Side-chain substitutions in a minibinder designed against a 4a-hydroxytetrahydrobiopterin dehydratase

The target, a 4a-hydroxytetrahydrobiopterin dehydratase from unclassified Chloroflexota, had the sequence: MPENETRLDEVALASLLSSETGWIRDGGSLVKTFTFKGFKGAVSFVSRVAEAASAANHHPDIHLERYKTVRIVLTTHIAQGLTDADIDLARRIDAVERPPGS

The 88-residue binder began as: MSNEEVLDEWDEFLEKNKKVIESVTIILKPSDSPKSDWAVVGFILPKKGGKLTDEMKAKGLDLLRKFMIMMGISPEVVKKVIEELKKQ

A model of the two together, with the target as the first chain:
């Protein structure tokens, strides 16, 4: 059964957007930009995001730009907007950026 | 080839050509294909007034190919993506 295929928890969305996470709503999408010291860090992060996306069976657009900046765009295409899957993956992406055990 | 070796090769390429290359862009989007989770596009933006040599273009494509393999994309899909990018 697809998780969060059409459901959107508005309280969770508001919490994500009001926190200091840096996620911004852009129409039907959630967008956040991550900046690294260099290309290796950016690519390593992209790899971890891709792994998390595959595990969740929910895939964002990932834009590695200017060699060290990664812009993540989350949306649920079949819902033509945001769902709980977008919120859940947004929080997971923040978690994979941080070192383990912090 | 290990992931670290692929990343080192990218770093060497960018450092060697930093006077000519403004940026590198790699875009991963959800794929409609059952053979891969990802569709990948990559391109190099030269600095103002700069030109990418055929050697630099070929190396960039080679590095993108290695990146896609590192990401777990099947060789068949990688081949198709590289062939399409060569047409541009």
């Amino acid at each position: 059964m697809p998780e969060n295929e059409t459901r959107l928890d508005e309280v969770a969305l508001a919490s994500l957007l009001s926190s200091e996470t840096g996620w911004i709503r852009d129409g039907g999408s959630l967008v956040k930009t991550f900046t690294f010291k260099g290309f290796k860090g950016a690519v390593s992060f992209v790899s971890r995001v891709a792994e998390a996306a595959s595990a969740a069976n929910h895939h964002p657009d990932i834009h590695l730009e200017r060699y060290k900046t990664v812009r993540i765009v989350l949306t649920t295409h079949i819902a033509q907007g945001l769902t709980d899957a977008d919120i859940d993956l947004a929080r997971r992406i923040d978690a994979v950026e941080r070192p383990p055990g912090s | 080839m290990s992931n670290e070796e692929v990343l080192d090769e990218w770093d060497e390429f960018l450092e060697k050509n930093k006077k000519v290359i403004e940026s590198v862009t790699i875009i991963l989007k959800p794929s409609d294909s059952p053979k891969s989770d990802w569709a990948v596009v990559g391109f190099i933006l030269p600095k103002k007034g700069g030109k990418l040599t055929d050697e630099m273009k070929a190396k960039g494509l080679d590095l993108l190919r290695k990146f896609m393999i590192m990401m777990g994309i099947s060789p068949e899909v990688v081949k198709k993506v590289i062939e399409e990018l060569k047409k541009q």

The site on the target comprised a helical face running from Phe39 to Ser54 and an adjacent strand, Asp61 to Glu65, flanked by loops. In the starting model, the binder's first strand paired with this strand, its first helix lay against target Phe39 and Lys40, and its second helix met target Val43, Val46 and Ser47. All structures and effects on binding described here were computed, and none was measured. Each variant was compared with the parent sequence, the best design up to that point.

The first variant, with glycine in place of Val24 and asparagine in place of Asp37, ranked far worse. No reliable complex could be modelled. Val24, in the first strand, had formed backbone hydrogen bonds with target Arg66 and Tyr67, while Asp37, in a loop, had hydrogen-bonded to target Ser54 and His59. Glycine may have loosened the strand, or the loss of charge may have weakened the loop's hold.

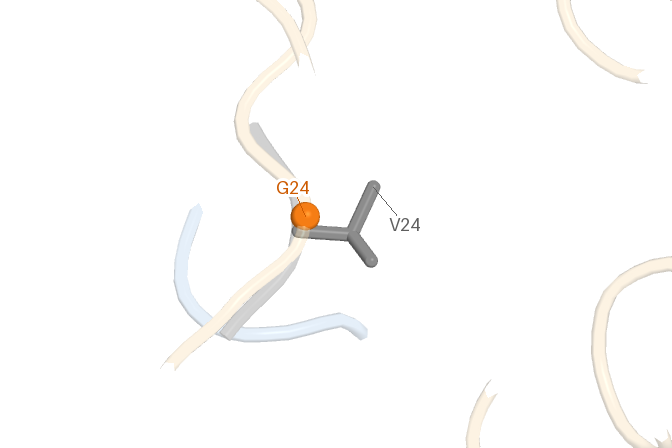
Glycine in place of Val24, with no target residue near enough to draw; close-ups show old side chains in gray, new ones in orange and target residues in blue. Here and below, any dashes link polar atoms that lie close in one sampled model; some don't hold up in repeat predictions, and the text doesn't count them.

Glutamate in place of Asp11, aspartate in place of Ser23, isoleucine in place of Thr25 and asparagine in place of Ser33 were together predicted to strengthen binding. On the first helix, the longer Glu11 reached target Phe39 as well as Lys40. On the first strand, Asp23 added a hydrogen bond to the backbone of target Arg66, and Ile25 packed against target Glu65, which threonine had only grazed. Loop position 33 remained out of contact, and Val24 lost its backbone bond to target Arg66. The individual contributions were unresolved, and all four substitutions entered the parent sequence.

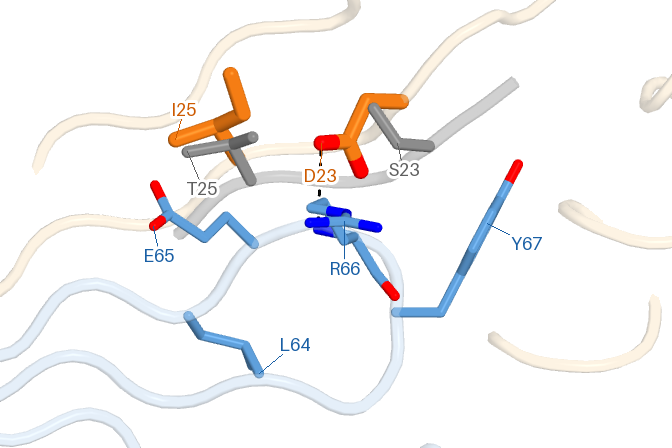
Aspartate in place of Ser23 and isoleucine in place of Thr25, beside target Leu64, Glu65, Arg66 and Tyr67.

Alanine in place of Gly42, in the second strand, left the ranking essentially unchanged. Neither residue made steady contact with the target, and although binder Leu28 gained packing against target Ile62, the substitution was not kept.

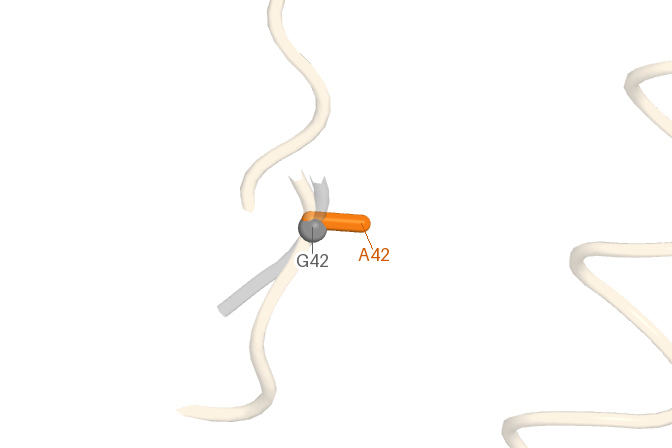
Alanine in place of Gly42, with no target residue near enough to draw.

With valine in place of Leu14, leucine in place of both Ile26 and Ile27, and glycine in place of Leu28, the modelled interface deteriorated sharply. The binder could no longer be placed with confidence. Leu14, on the first helix, had rested against target Tyr67, and Ile27 against target His63, while Ile26 and Leu28 had paired through their backbones with target Leu64 and Ile62. Beta-branched residues such as isoleucine favor strands and glycine does not, so the pairing strand may have been destabilized.

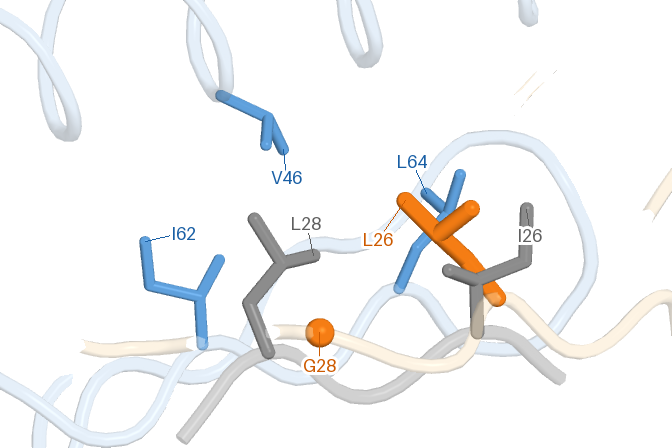
Leucine in place of Ile26 and glycine in place of Leu28, with target Val46, Ile62 and Leu64.

The next variant carried phenylalanine in place of Trp10, tyrosine in place of Asp23, asparagine in place of Pro30 and isoleucine in place of Trp38, and was strongly disfavored by the calculation. Trp38, in the second strand, had covered target Ala50, Ala53, His59, Pro60 and Ile62, whereas the smaller isoleucine made no steady contact. Asn30 largely lost proline's packing on target His59 and Pro60. Phe10 still met target Phe39, but Tyr23 hydrogen-bonded to the backbone of target Tyr67 instead of Arg66. The binder shifted, and Ile26 lost its backbone bond to target Leu64. Uncovering the largely nonpolar patch was one plausible cause among several.

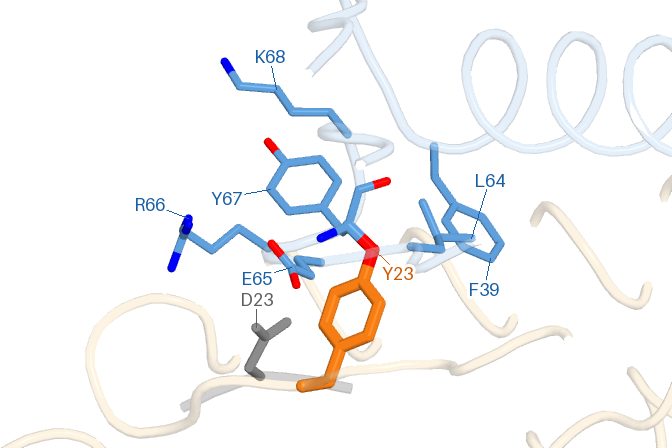
Tyrosine in place of Asp23, with target Phe39 and the segment from Leu64 to Lys68.

Alanine in place of Glu4, phenylalanine in place of Trp10, aspartate in place of Glu11 and glutamate in place of Lys29 were jointly computed to be unfavorable. On the first helix, Ala4 could not keep the salt bridge to target Lys40, and Asp11 fell short of target Phe39 and Lys40, although Phe10 retained its contact. On the first strand, Glu29 brought a negative charge close to target Asp61. Both lost attraction and new repulsion may have contributed.

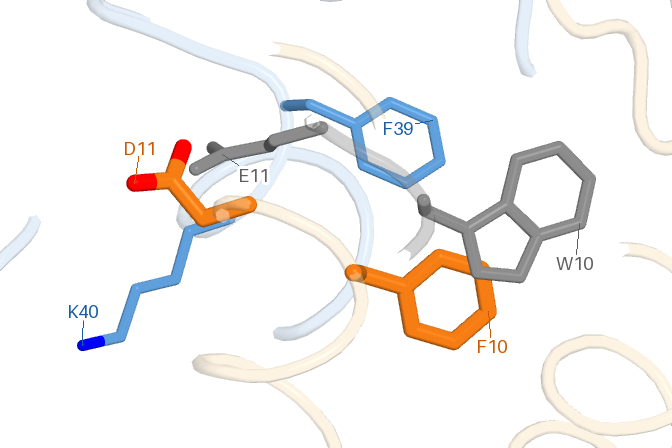
Aspartate in place of Glu11 and phenylalanine in place of Trp10, with target Phe39 and Lys40.

Glutamate in place of Gly50 was computed to be roughly neutral and was not adopted. This loop position had no lasting contact with the target in either form. Elsewhere, binder Ile21 gained a hydrogen bond to target Tyr67, while Ile25 lost its packing on target Glu65.

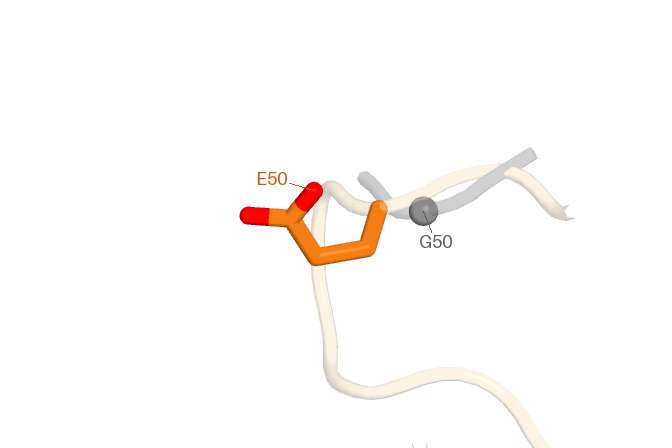
Glutamate in place of Gly50, with no target residue near enough to draw.

The modelled interface improved with tyrosine in place of Ser36 and glutamate in place of Met71. On the second helix, methionine had packed against target Val46 and Ser47; glutamate gave up the valine contact but hydrogen-bonded to the serine, a natural partner for a carboxylate. Binder Phe67 also gained packing on target Leu64, while Asp23 lost its packing on target Arg66. Loop position 36 made no steady contact, making Glu71 the likelier, though unproven, source of the gain. Both substitutions were carried forward.

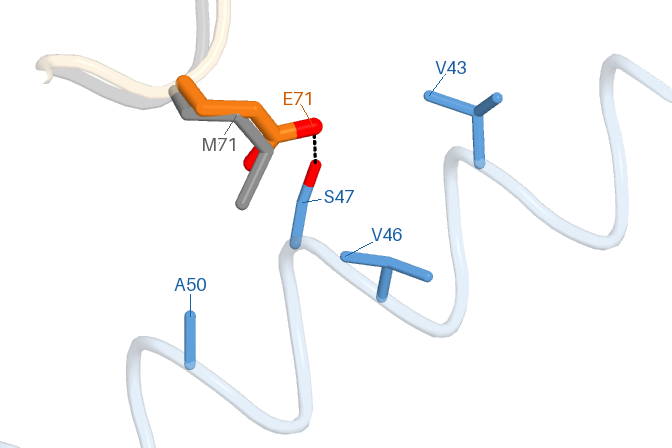
Glutamate in place of Met71, facing target Val43, Val46, Ser47 and Ala50.

Glutamate in place of Lys80, on the third helix, made little difference to predicted binding. The charge reversal lay outside the interface, and the parent sequence was retained.

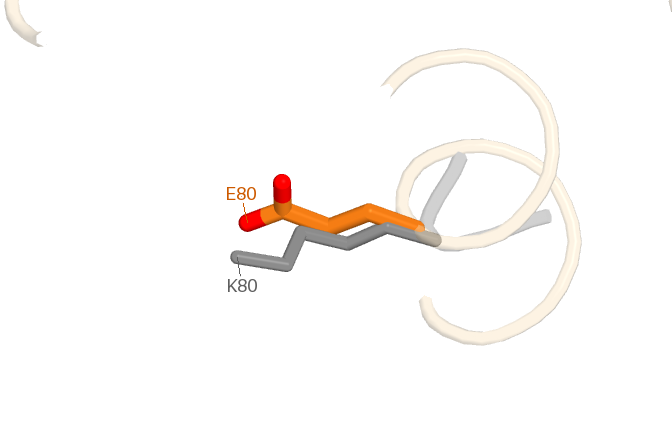
Glutamate in place of Lys80, with no target residue near enough to draw.

Leucine in place of Ile26, combined with methionine in place of Trp38, was predicted to weaken binding severely. No dependable binding position emerged. Ile26 had both paired with and packed against target Leu64, and leucine has a lower preference for strands. Flexible methionine, meanwhile, may have been a poor replacement for the broad ring lying over target Ala50, Ala53 and Pro60. Either substitution could have been responsible.

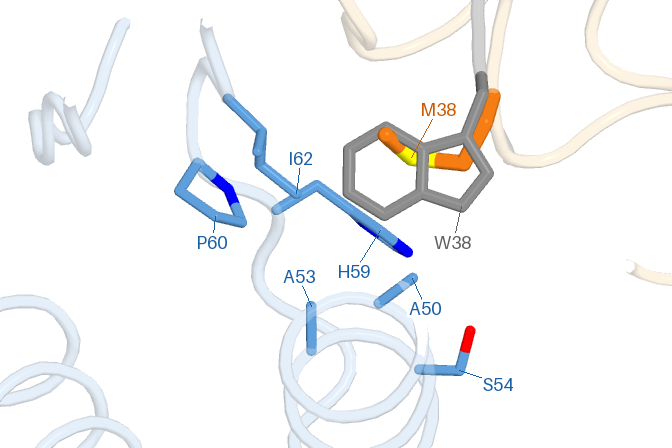
Methionine in place of Trp38, with target Ala50, Ala53, Ser54, His59, Pro60 and Ile62.

A variant with glutamine in place of Glu4 and alanine in place of Glu11 ranked far below the parent sequence. Neutral Gln4 lost the salt bridge and only brushed target Lys40, while Ala11 reached neither that lysine nor target Phe39. The result suggested that the first helix relied on charge and side-chain length here.

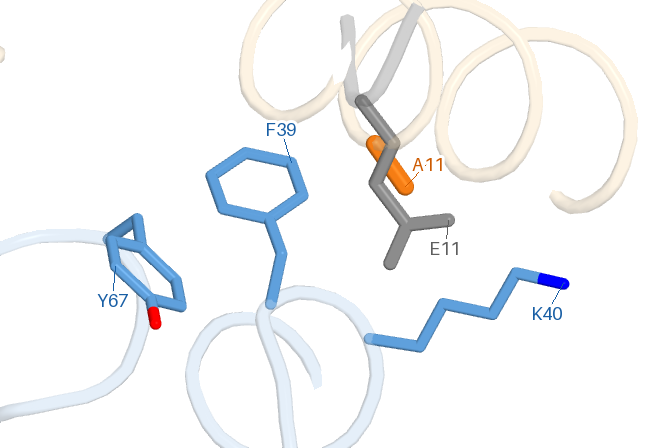
Alanine in place of Glu11, with target Phe39, Lys40 and Tyr67.

Glutamate in place of both Asp8 and Asp37, tyrosine in place of Asp23 and arginine in place of Glu71 were computed to be highly unfavorable as a set. The calculation gave no trustworthy complex. The original acids had formed a salt bridge with target Lys40 (Asp8) and hydrogen bonds with target Ser54 (Asp37), the Arg66 backbone (Asp23) and Ser47 (Glu71). Such bonds depend on geometry, so even lengthening an acid may have disturbed them, but no single cause could be identified.

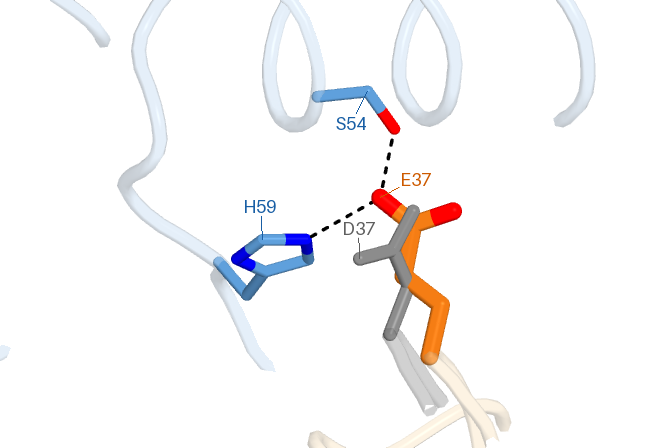
Glutamate in place of Asp37, beside target Ser54 and His59.

Aspartate in place of Val41, in the second strand, was favored by the calculation and joined the parent sequence. Neither side chain steadily touched the target, and the contacts did not explain the gain.

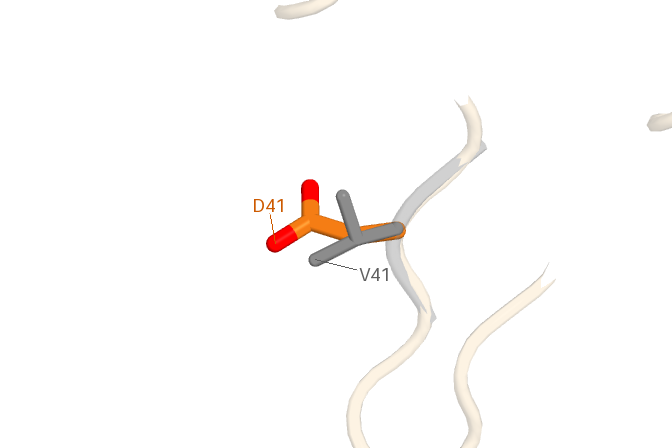
Aspartate in place of Val41, with no target residue near enough to draw.

Leucine in place of Val6, Val24 and Phe43, together with arginine in place of Lys29, ranked worse. Arg29 formed a salt bridge with target Asp61, which lysine had scarcely touched, but Glu11 lost its packing on target Lys40. Leu24 remained at the margin of the interface, and positions 6 and 43 stayed outside it. A new salt bridge was thus insufficient to improve this combination.

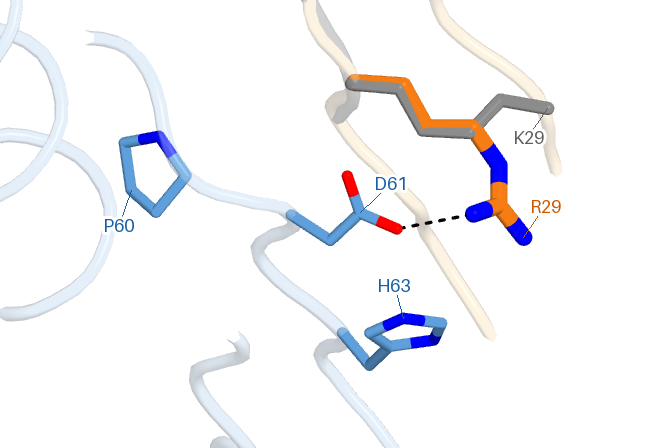
Arginine in place of Lys29, with target Pro60, Asp61 and His63.

Predicted binding weakened greatly with tyrosine in place of Asp8 and aspartate in place of Glu11. Tyr8 lost the salt bridge to target Lys40, and Asp11 left target Phe39 and Lys40, merely skimming Tyr67. The unchanged Glu4 also lost its salt bridge, suggesting that the acids of the first helix held the lysine cooperatively.

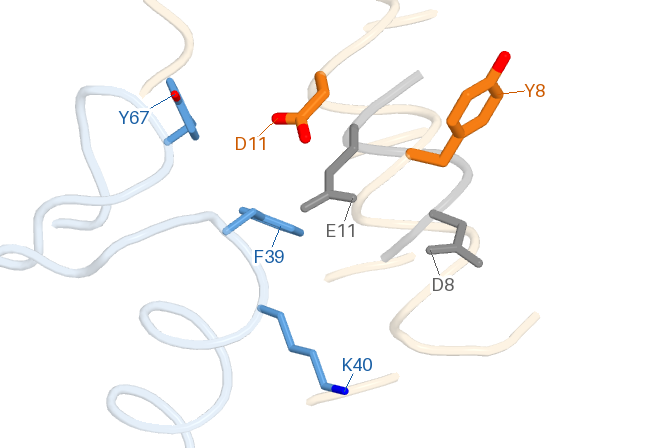
Aspartate in place of Glu11 and tyrosine in place of Asp8, with target Phe39, Lys40 and Tyr67.

Asparagine in place of Asp23 and isoleucine in place of Glu71 were together heavily disfavored by the calculation. Asn23 lost the hydrogen bond to the backbone of target Arg66 and the packing on Glu65. Ile71, whose side chain cannot hydrogen-bond, made only glancing contact with target Ser47. The loss was consistent with a role for these carboxylates, without showing which mattered more.

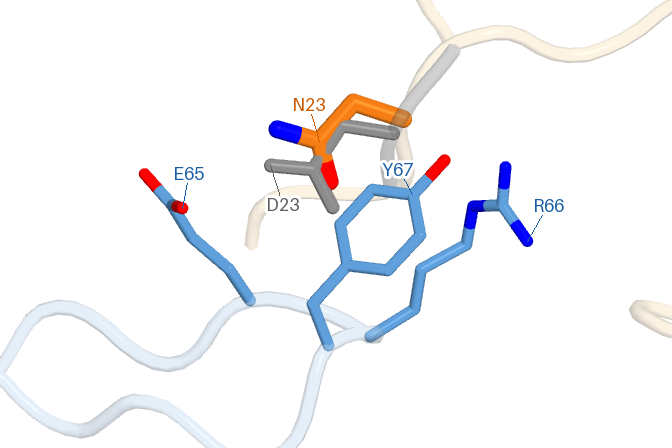
Asparagine in place of Asp23, beside target Glu65, Arg66 and Tyr67.

Aspartate in place of Glu11, on its own, was predicted to weaken binding. One methylene shorter, it lost the packing on target Lys40 and hardly reached Phe39. Binder Glu4 and Phe67 also lost packing, on target Lys40 and Leu64 respectively. Since the charge was unchanged, reach appeared to matter. The decline was smaller than when Tyr8 accompanied it, implying that Asp8 made its own contribution.

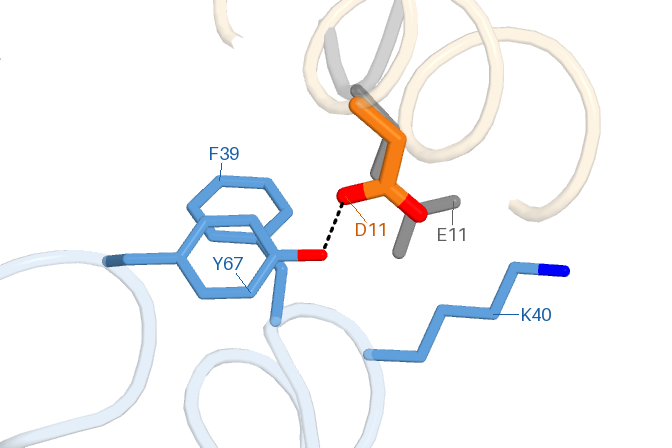
Aspartate in place of Glu11, with target Phe39, Lys40 and Tyr67.

The best design carried Glu11, Asp23, Ile25, Asn33, Tyr36, Asp41 and Glu71, had a confidently predicted interface and ranked far above the starting design. Its sequence was: MSNEEVLDEWEEFLEKNKKVIEDVIIILKPSDNPKYDWAVDGFILPKKGGKLTDEMKAKGLDLLRKFMIMEGISPEVVKKVIEELKKQ

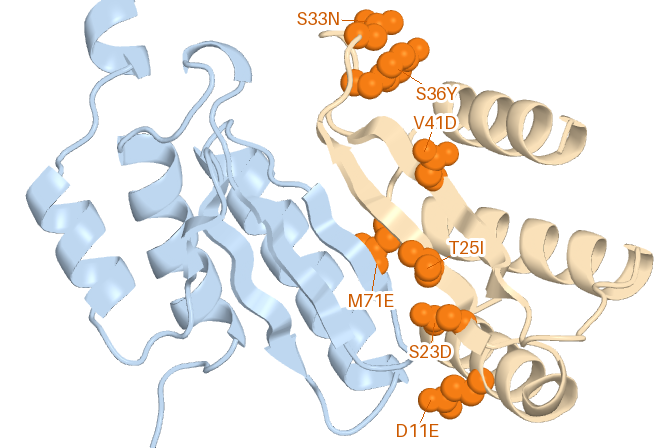
The final complex, with the target in pale blue, the binder in pale orange and side chains that differ from the start as orange spheres.

Overall, the predictions favored an acidic first helix around target Lys40, with binder Glu4 and Asp8 forming salt bridges and Glu11 long enough to pack on target Lys40 and Phe39. They favored a strand retaining Ile26 and Leu28 for pairing with target Leu64 and Ile62, and a large aromatic residue, Trp38, over the patch around target Ala50 and Pro60. Carboxylates at binder positions 23, 37 and 71 supplied hydrogen bonds to the target's Arg66 backbone, Ser54 and Ser47, while hydrophobic Leu7, Trp10, Leu14 and Phe67 covered target Phe39, Val43, Leu64 and Tyr67. Asp41 was also favored, for reasons that remained unclear. Shortening Glu11 was disfavored in isolation. On the less direct evidence of combined substitutions, the predictions also argued against neutralizing the interface acids, putting glycine in the pairing strand, shrinking Trp38 or placing an acid beside target Asp61.